# Substitutions in a nanobody against a Nif11 domain-containing protein

The target is a Nif11 domain-containing protein from Actinomycetes; the sequence shown may be one domain of it. The binder is a nanobody, and residues are numbered sequentially along each chain.

Target sequence: MTQTAVSSFTAQQVAEAEKAAQTLEALVARLGSDESFAAALKDKPRKTLADAGIVIEKESMESLMLVDAERFDRACELLFDLVDSDFLITMSTPSCG

Starting nanobody sequence: QVQLVESGGGLVQPGGSLRLSCAASGFTSSIYFANWYRQVPGQGLEWVTSINDDGRTYYADSVKGRFTVSRDNPKSTVSLQMNSLKPEDTGVYYCMAYVRGRRFYRHWGQGTQVTVSS

Predicted structure:
Amino acid sequence: MTQTAVSSFTAQQVAEAEKAAQTLEALVARLGSDESFAAALKDKPRKTLADAGIVIEKESMESLMLVDAERFDRACELLFDLVDSDFLITMSTPSCG
Amino acid sequence: QVQLVESGGGLVQPGGSLRLSCAASGFTSSIYFANWYRQVPGQGLEWVTSINDDGRTYYADSVKGRFTVSRDNPKSTVSLQMNSLKPEDTGVYYCMAYVRGRRFYRHWGQGTQVTVSS
């Protein structure tokens, strides 16, 4: 057993983490099943995400990083074969400035 | 080749204070999301506090009001000010961070010992 984290997170933190995980995992699944989407994402990642309406709130992504870092890392490993780390930051917060 | 190095641990009496530091080094040293964990004897790792790249902070209930996390982006350093220390705060404190680069990777420091004892 390599992870023995003993932490208490609020119900809101857990719920936000689940939202982020579901979005990331759905994105990974779509990349595996939709070759046109995968090609578009590789070529123009920001436009492709915007056209698809795919956004993760920054707080939700951070909650996932805290609550279930292994789940976050697994999704990111599959995504990073296609795009760099700025892709996930772009996804996480449509910044108002 | 990012390395995280913790410092500032030591022996302190109950009610005392310590300031821990976590410095990132390497070609890309942009800390995105930094976290402090501690390992108390007889238990696993416990999350203590986090700070993101915008300076938003998060605290475990057990340390709220006593601990303050901060960052110095030009120095790629995250600090943890620990006040009103209790014997229950004794443990090895680890810095973990997601660092910006080509990919996000979790990086861990080697830990720094904090001992709170009379």

Every structure and every effect on binding described here was computed, and none was measured.

## S50N

Following S50N, the complex with the target was predicted to be far less stable. S50 sits in CDR2 of the binder, where its small side chain only grazed L66 of the target. With N50, the modelling gave no reliable placement of the binder, so no new contacts can be described. Asparagine is larger and more polar than serine, which may suit the space beside a hydrophobic leucine poorly. The starting design was retained.

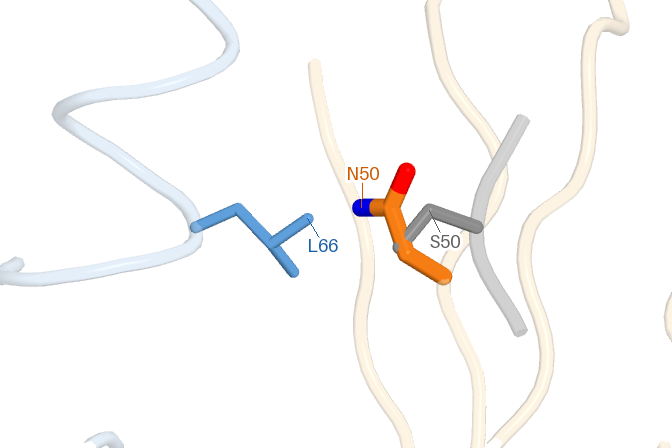
S50N beside target residue L66, with the old side chain in gray, the new one in orange and the target in blue. Here and below, any dashes link polar atoms that lie close in one sampled model; the discussion ignores those that don't recur across predictions.

## D53W/G101H

Carrying D53W/G101H, the complex with the target was predicted to be far less stable than the best design so far. In CDR2, D53 formed a salt bridge with target K58, although it also lay near the like-charged E62. In CDR3, the backbone of G101 hydrogen-bonded to target S85. No dependable pose was obtained for the double variant. Tryptophan cannot replace the charge pairing with K58, which may have contributed, but histidine also added bulk at a glycine position. The two effects were not separated, and neither substitution was kept.

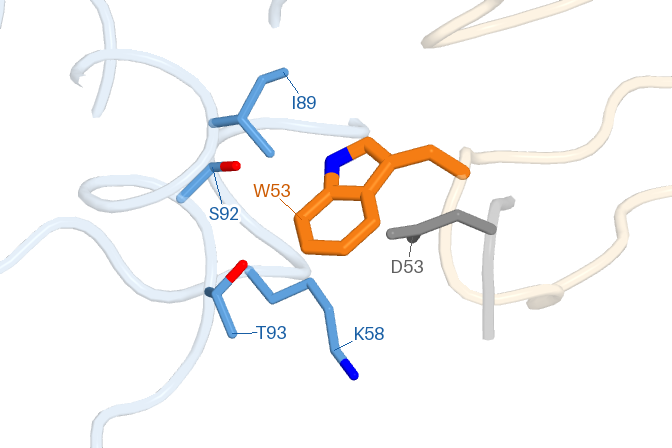
D53W, from the D53W/G101H candidate, with target residues K58, I89, S92 and T93.

## R103K

As long as R103K was included, the binder was expected to track the best design so far closely. R103, in CDR3, made a salt bridge with target E77 and packed against F80. In the model, K103 kept the packing on F80 but not the salt bridge. Lysine preserves the positive charge and much of the side chain's length, so the contact with F80 may matter more here than the pairing with E77. The substitution was not carried forward.

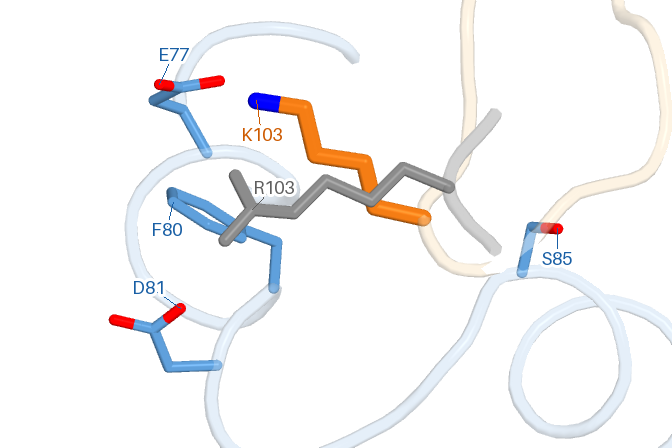
R103K with target residues E77, F80, D81 and S85.

## Y98L

When Y98L was introduced into the best design so far, predicted binding to the target was greatly weakened. Y98 lies in CDR3, and its aromatic ring packed on M65 and F72 of the target. The leucine variant yielded no trustworthy pose. Leucine is hydrophobic but lacks both the broad, flat ring and the polar group of tyrosine, so hydrophobicity alone was probably not enough at this position. Y98 was retained.

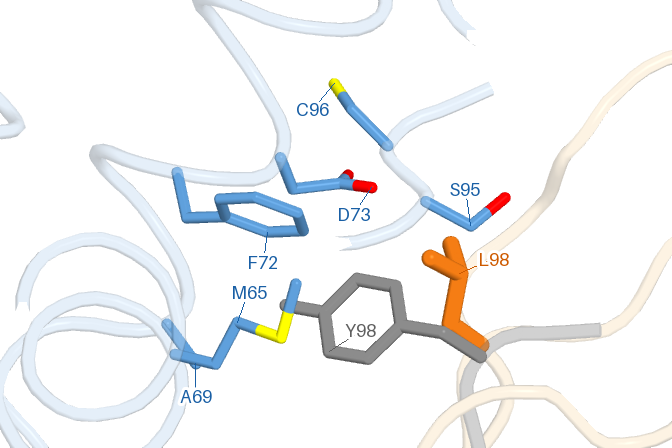
Y98L with target residues M65, A69, F72, D73, S95 and C96.

## S50R/Y98R

S50R/Y98R: a much worse binder, by prediction. This candidate placed arginine at two positions already examined: S50, which lightly touched target L66, and Y98, which packed on M65 and F72. Again the modelling settled on no convincing arrangement. A large, charged side chain at position 50 would be a doubtful match for the neighborhood of L66, but the pair does not show which arginine was responsible. Both original residues stayed in place.

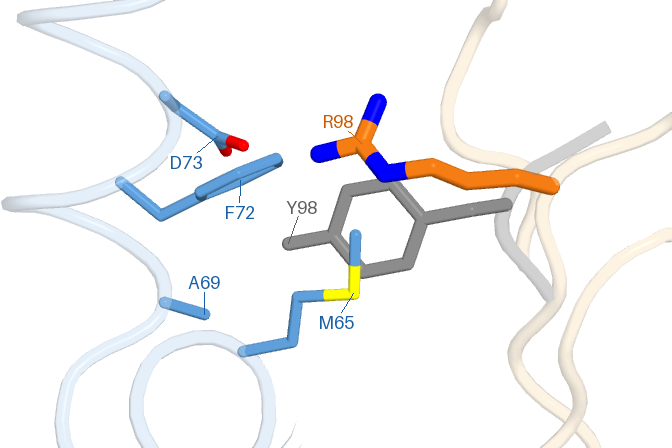
Y98R, from the S50R/Y98R candidate, laid onto the earlier design's pose with target residues M65, A69, F72 and D73.

## Y32R

Following Y32R, the complex with the target was predicted to be far less stable. Y32, in CDR1, packed on target residues M65 and I89. No credible pose emerged with R32, so its actual surroundings are unknown. Arginine gives up the aromatic ring and brings a full positive charge to a site where the tyrosine had rested on two hydrophobic residues, a plausible reason for the loss. Y32 was kept.

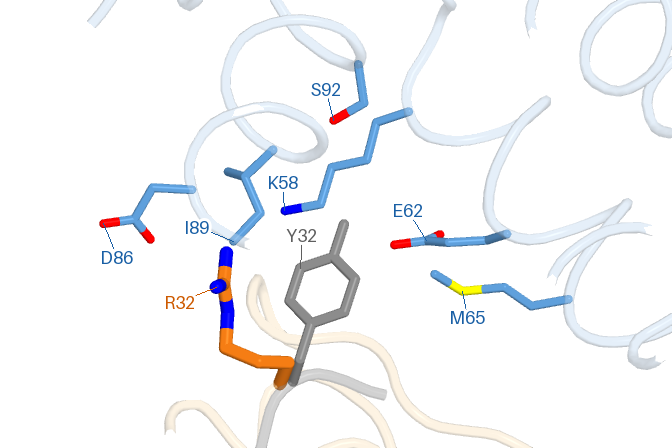
Y32R laid onto the earlier design's pose with target residues K58, E62, M65, D86, I89 and S92.

## F104L

Carrying F104L, the complex with the target was predicted to be more stable than the best design so far. In CDR3, F104 had packed on S85, L88 and I89 of the target. L104 retained the contact with L88 and packed on F72 and F80 instead of S85 and I89. The smaller aliphatic side chain may fit better among these hydrophobic residues. The gain came despite the modelled loss of two contacts elsewhere: a backbone hydrogen bond between L45 and target V6, and the salt bridge from R103 to E77. F104L was adopted, and the following candidates were built on it.

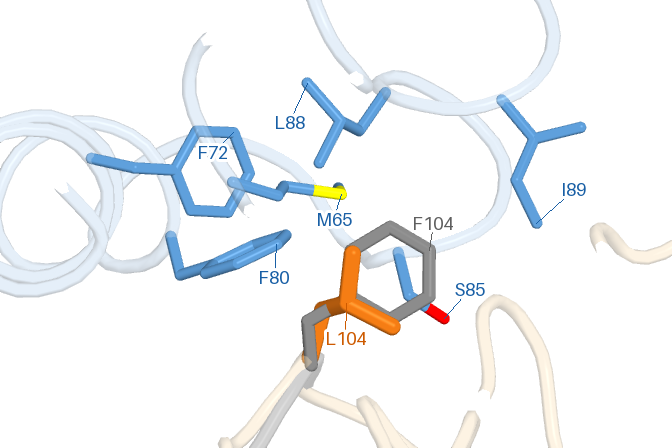
F104L with target residues M65, F72, F80, S85, L88 and I89.

## S50D

As long as S50D was included, the binder was expected to underperform the best design so far by a wide margin. D50 still made only a slight contact with target L66, as S50 had. Elsewhere in CDR2, Y58 lost its hydrogen bond to E62. Aspartate places a negative charge near a hydrophobic residue, which may be unfavorable, but the small change in contacts does not fully account for so large a predicted loss. S50 remained.

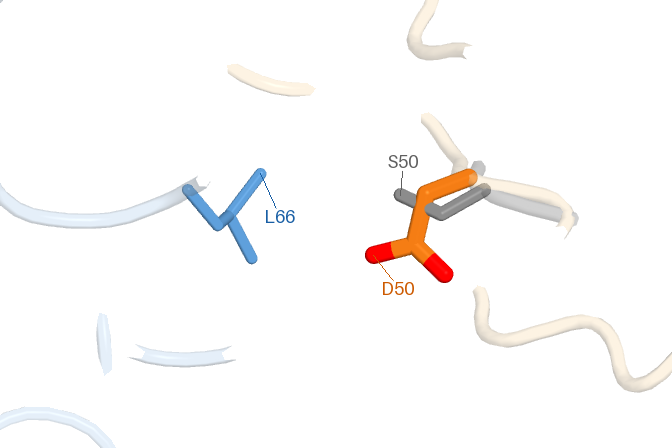
S50D beside target residue L66.

## N52T

When N52T was introduced into the best design so far, predicted binding to the target was weakened. N52, in CDR2, both packed on target E62 and hydrogen-bonded to it. T52 kept the packing but lost the hydrogen bond. Nearby, D54 lost its salt bridge with K58 and N35 its packing on L66, while R56 gained a salt bridge with E62 but also came close to the like-charged K58. Loss of the polar contact from position 52 is a likely part of the explanation. The substitution was set aside.

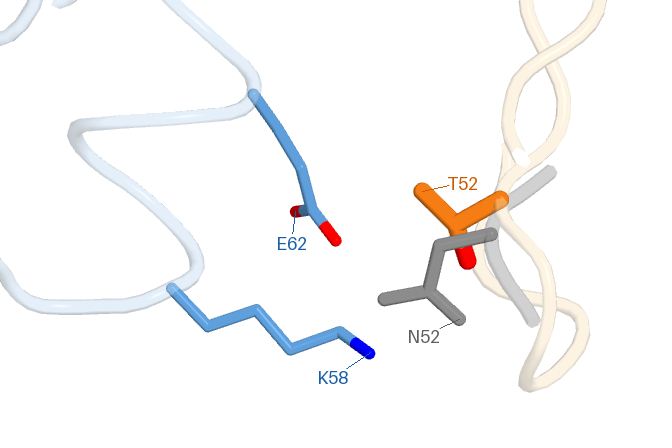
N52T with target residues K58 and E62.

## R100Y/L104Y

R100Y/L104Y: a much worse binder, by prediction. Both positions are in CDR3. R100 had formed a salt bridge with target D86 and packed on I89; Y100 kept only the packing. L104 had packed on F72, F80 and L88, whereas Y104 reached only F80. Y32 also lost its contact with I89, and R102 a backbone hydrogen bond with S85. The bulkier, more polar tyrosine may fit the hydrophobic site at 104 less well than leucine, but the share of each substitution is unknown. Neither was carried forward.

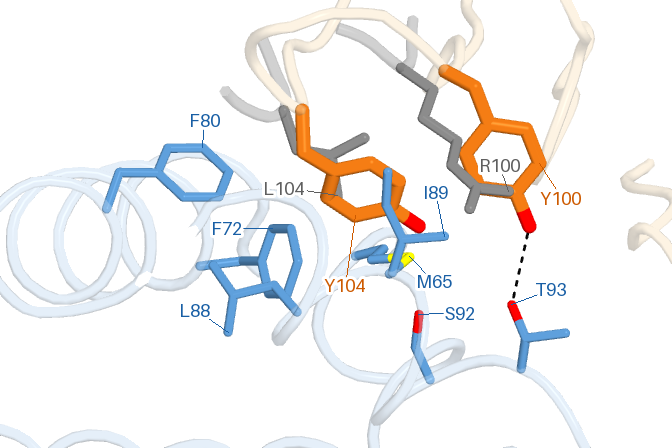
R100Y/L104Y with target residues M65, F72, F80, L88, I89, S92 and T93.

## Y98R/V99I

Following Y98R/V99I, the complex with the target was predicted to be more stable. By this stage Y98 packed on M65 and F72 and hydrogen-bonded to D73. R98 retained the packing and formed a salt bridge with D73, a charge pairing that may have helped. Position 99 had no lasting target contact before or after the change. Elsewhere, Y32 gained packing on K58 and a hydrogen bond to E62, the W47 backbone gained a hydrogen bond to S7, and N35 lost its packing on L66. The pair was adopted together, without evidence of what each substitution contributed.

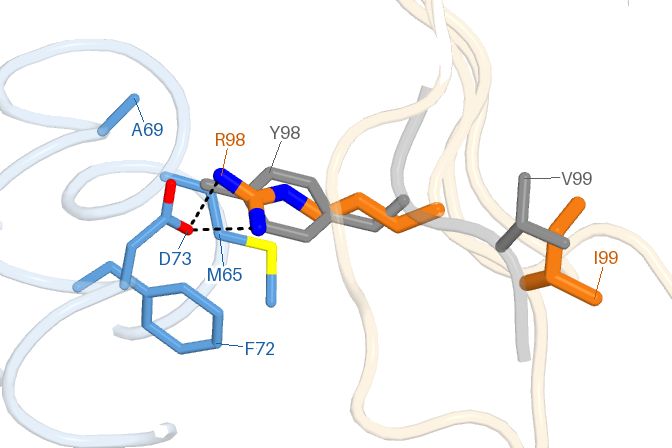
Y98R, from the Y98R/V99I candidate, with target residues M65, A69, F72 and D73.

## R98K

Carrying R98K, the complex with the target was predicted to be far less stable than the best design so far. R98 combined packing on M65 and F72 with a salt bridge to D73. K98 gave no reliable pose, even though lysine carries the same positive charge. Charge alone therefore appears insufficient; the broader, flat charged group of arginine may be better able to serve both roles. R98 was retained.

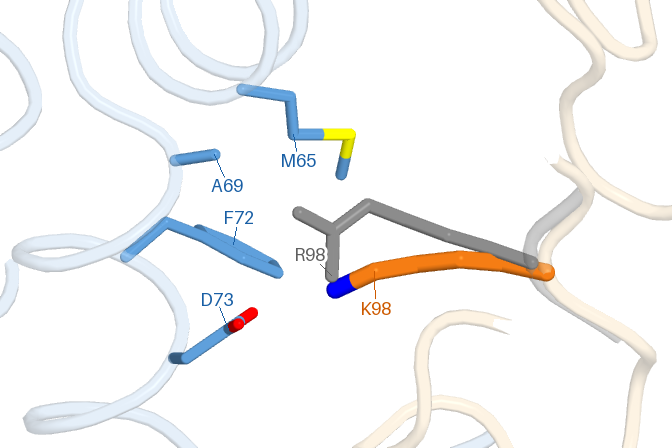
R98K laid onto the earlier design's pose with target residues M65, A69, F72 and D73.

## Y32L

As long as Y32L was included, the binder was expected to fall far behind the best design so far. Y32 now packed on K58, E62, M65 and I89 and hydrogen-bonded to E62. L32 kept no lasting contact with the target, the whole pose shifted, and Y58 lost its packing on E62. Leucine is hydrophobic but has neither an aromatic ring nor a hydroxyl group, so it probably could not replace tyrosine's mixed contacts. Y32 was kept.

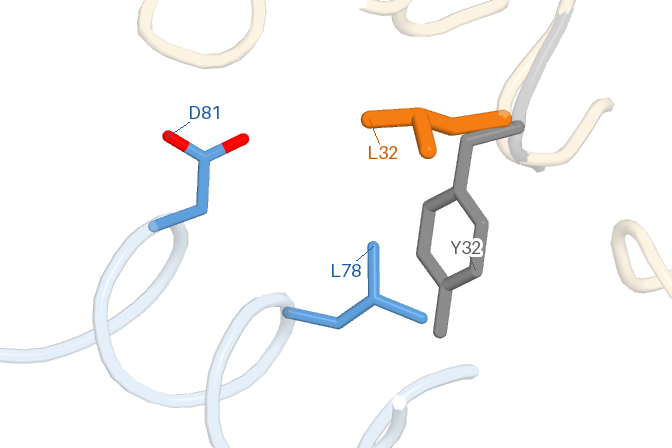
Y32L with the old binder laid onto the new pose, showing target residues L78 and D81.

## F33S

When F33S was introduced into the best design so far, predicted binding to the target was greatly weakened. F33, in CDR1, packed on target residues E62, M65 and L66. S33 made no lasting contact. Further losses included Y32's packing on K58, the W47 backbone hydrogen bond to S7, and R56's packing on E59. Serine is too small and polar to replace the hydrophobic surface of phenylalanine, the likely main cause. F33 was retained.

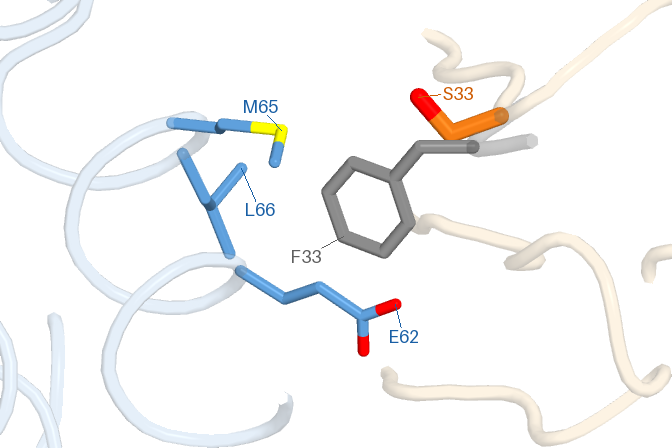
F33S with target residues E62, M65 and L66.

## N52K

N52K: a much worse binder, by prediction. N52 again packed on and hydrogen-bonded to target E62. Lysine could in principle attract that glutamate, yet no convincing pose resulted. Its added length and charge may be hard to accommodate, but the contacts do not establish the reason. N52 stayed.

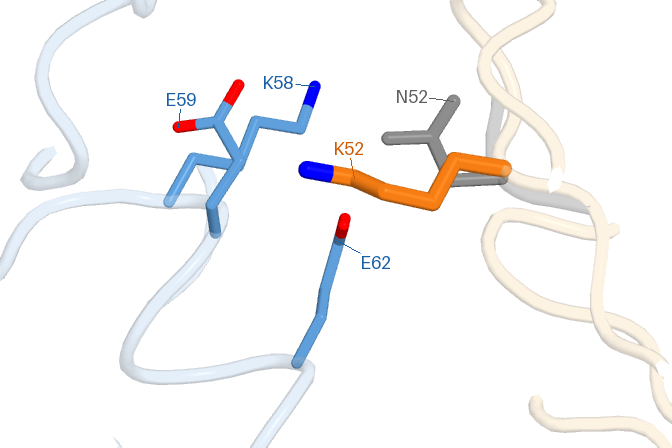
N52K laid onto the earlier design's pose with target residues K58, E59 and E62.

## N52L

Following N52L, the complex with the target was predicted to be far less stable. L52 still packed on E62 but lost the hydrogen bond, which a leucine side chain cannot form. F33 also lost its packing on E62, D54 its salt bridge with K58, and the W47 backbone its hydrogen bond to S7. R56 gained a salt bridge with E62 while lying close to the like-charged K58. The nonpolar side chain was probably a poor partner for a charged glutamate. N52 was retained.

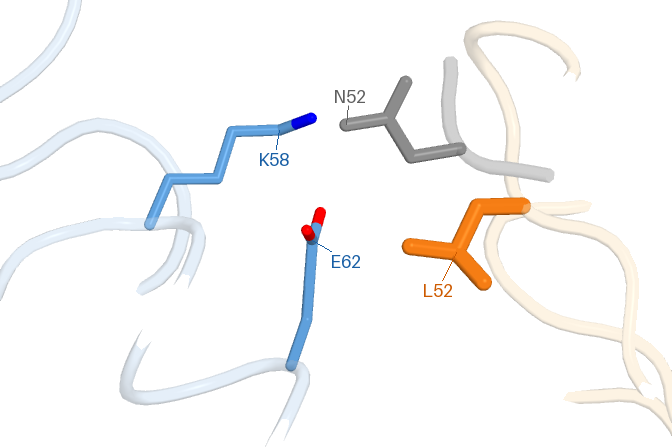
N52L with target residues K58 and E62.

## Y105S

Carrying Y105S, the complex with the target was predicted to be about as stable as the best design so far. Y105, in CDR3, hydrogen-bonded to target E77. S105 made no lasting contact, probably because its side chain is much shorter. The near-unchanged prediction suggests that this hydrogen bond adds little. The substitution was not adopted.

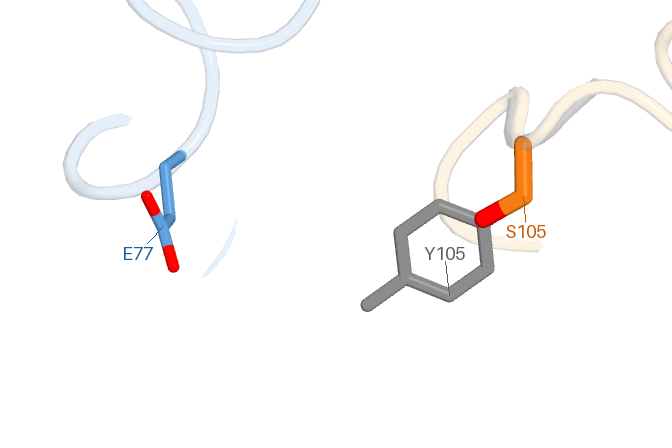
Y105S with target residue E77.

## Y58L/R100K

As long as Y58L/R100K was included, the binder was expected to track the best design so far closely. Y58, in CDR2, had hydrogen-bonded to E62 and packed on E62 and L66; L58 only grazed L66. In CDR3, R100 had lightly touched D86 and I89, and K100 touched only I89. R56 gained a salt bridge with E62, which may have offset some of the loss. The separate effects remain unknown, and the pair was not carried forward.

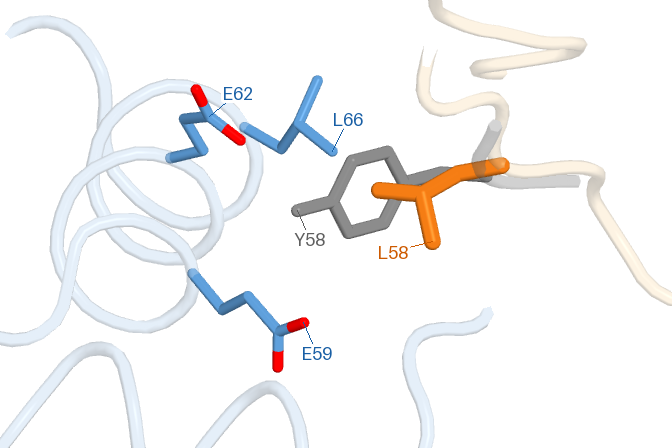
Y58L, from the Y58L/R100K candidate, with target residues E59, E62 and L66.

## Final design

The overall best design carried F104L, Y98R and V99I. It was predicted to bind far better than the starting nanobody, with a confidently modelled interface.

Final nanobody sequence: QVQLVESGGGLVQPGGSLRLSCAASGFTSSIYFANWYRQVPGQGLEWVTSINDDGRTYYADSVKGRFTVSRDNPKSTVSLQMNSLKPEDTGVYYCMARIRGRRLYRHWGQGTQVTVSS

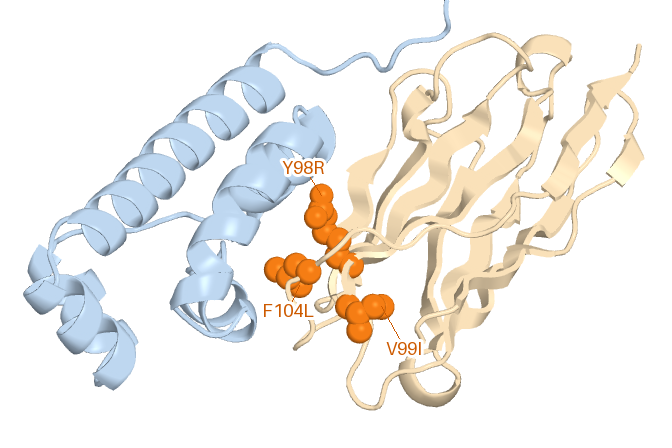
The whole final complex, with the target in pale blue, the binder in pale orange and the side chains that differ from the start as orange spheres.

## What this target wants from a binder

The predictions favor a binder that joins hydrophobic packing to well-placed polar contacts. In CDR1, position 32 favors tyrosine, which can pack on M65 and I89 and hydrogen-bond to E62; neither arginine nor leucine was an adequate substitute. Position 33 favors a large hydrophobic side chain such as phenylalanine against M65 and L66, and serine should be avoided.

In CDR2, position 52 favors asparagine, which both packs on and hydrogen-bonds to E62. Threonine was predicted to be worse, and lysine and leucine much worse. Position 50 favors small serine: asparagine and aspartate were each predicted to be harmful, and arginine failed in a pair. D53 and D54 offer negative charges to K58. Keeping them is reasonable, but only D53 was changed, and then alongside G101H.

In CDR3, position 98 favors arginine in the final setting, where it packs on M65 and F72 and pairs with D73. Lysine was a poor replacement there, as leucine was for the original tyrosine. Arginine's benefit was seen only together with V99I, and an earlier pairing with S50R fared badly. Position 104 favors leucine among F72, F80 and nearby hydrophobic residues; phenylalanine was predicted to be weaker, and tyrosine did poorly alongside R100Y.

Some positions appear more forgiving. R103K, tested in the starting design, and Y105S, tested in the final one, changed little despite losing polar contacts with E77. Y58L and R100K were tolerated together, which does not show that either is neutral alone. A lost contact is therefore not a reliable sign of weaker predicted binding: the predictions favor protecting positions 32, 33, 50, 52 and 98 first, with leucine kept at 104.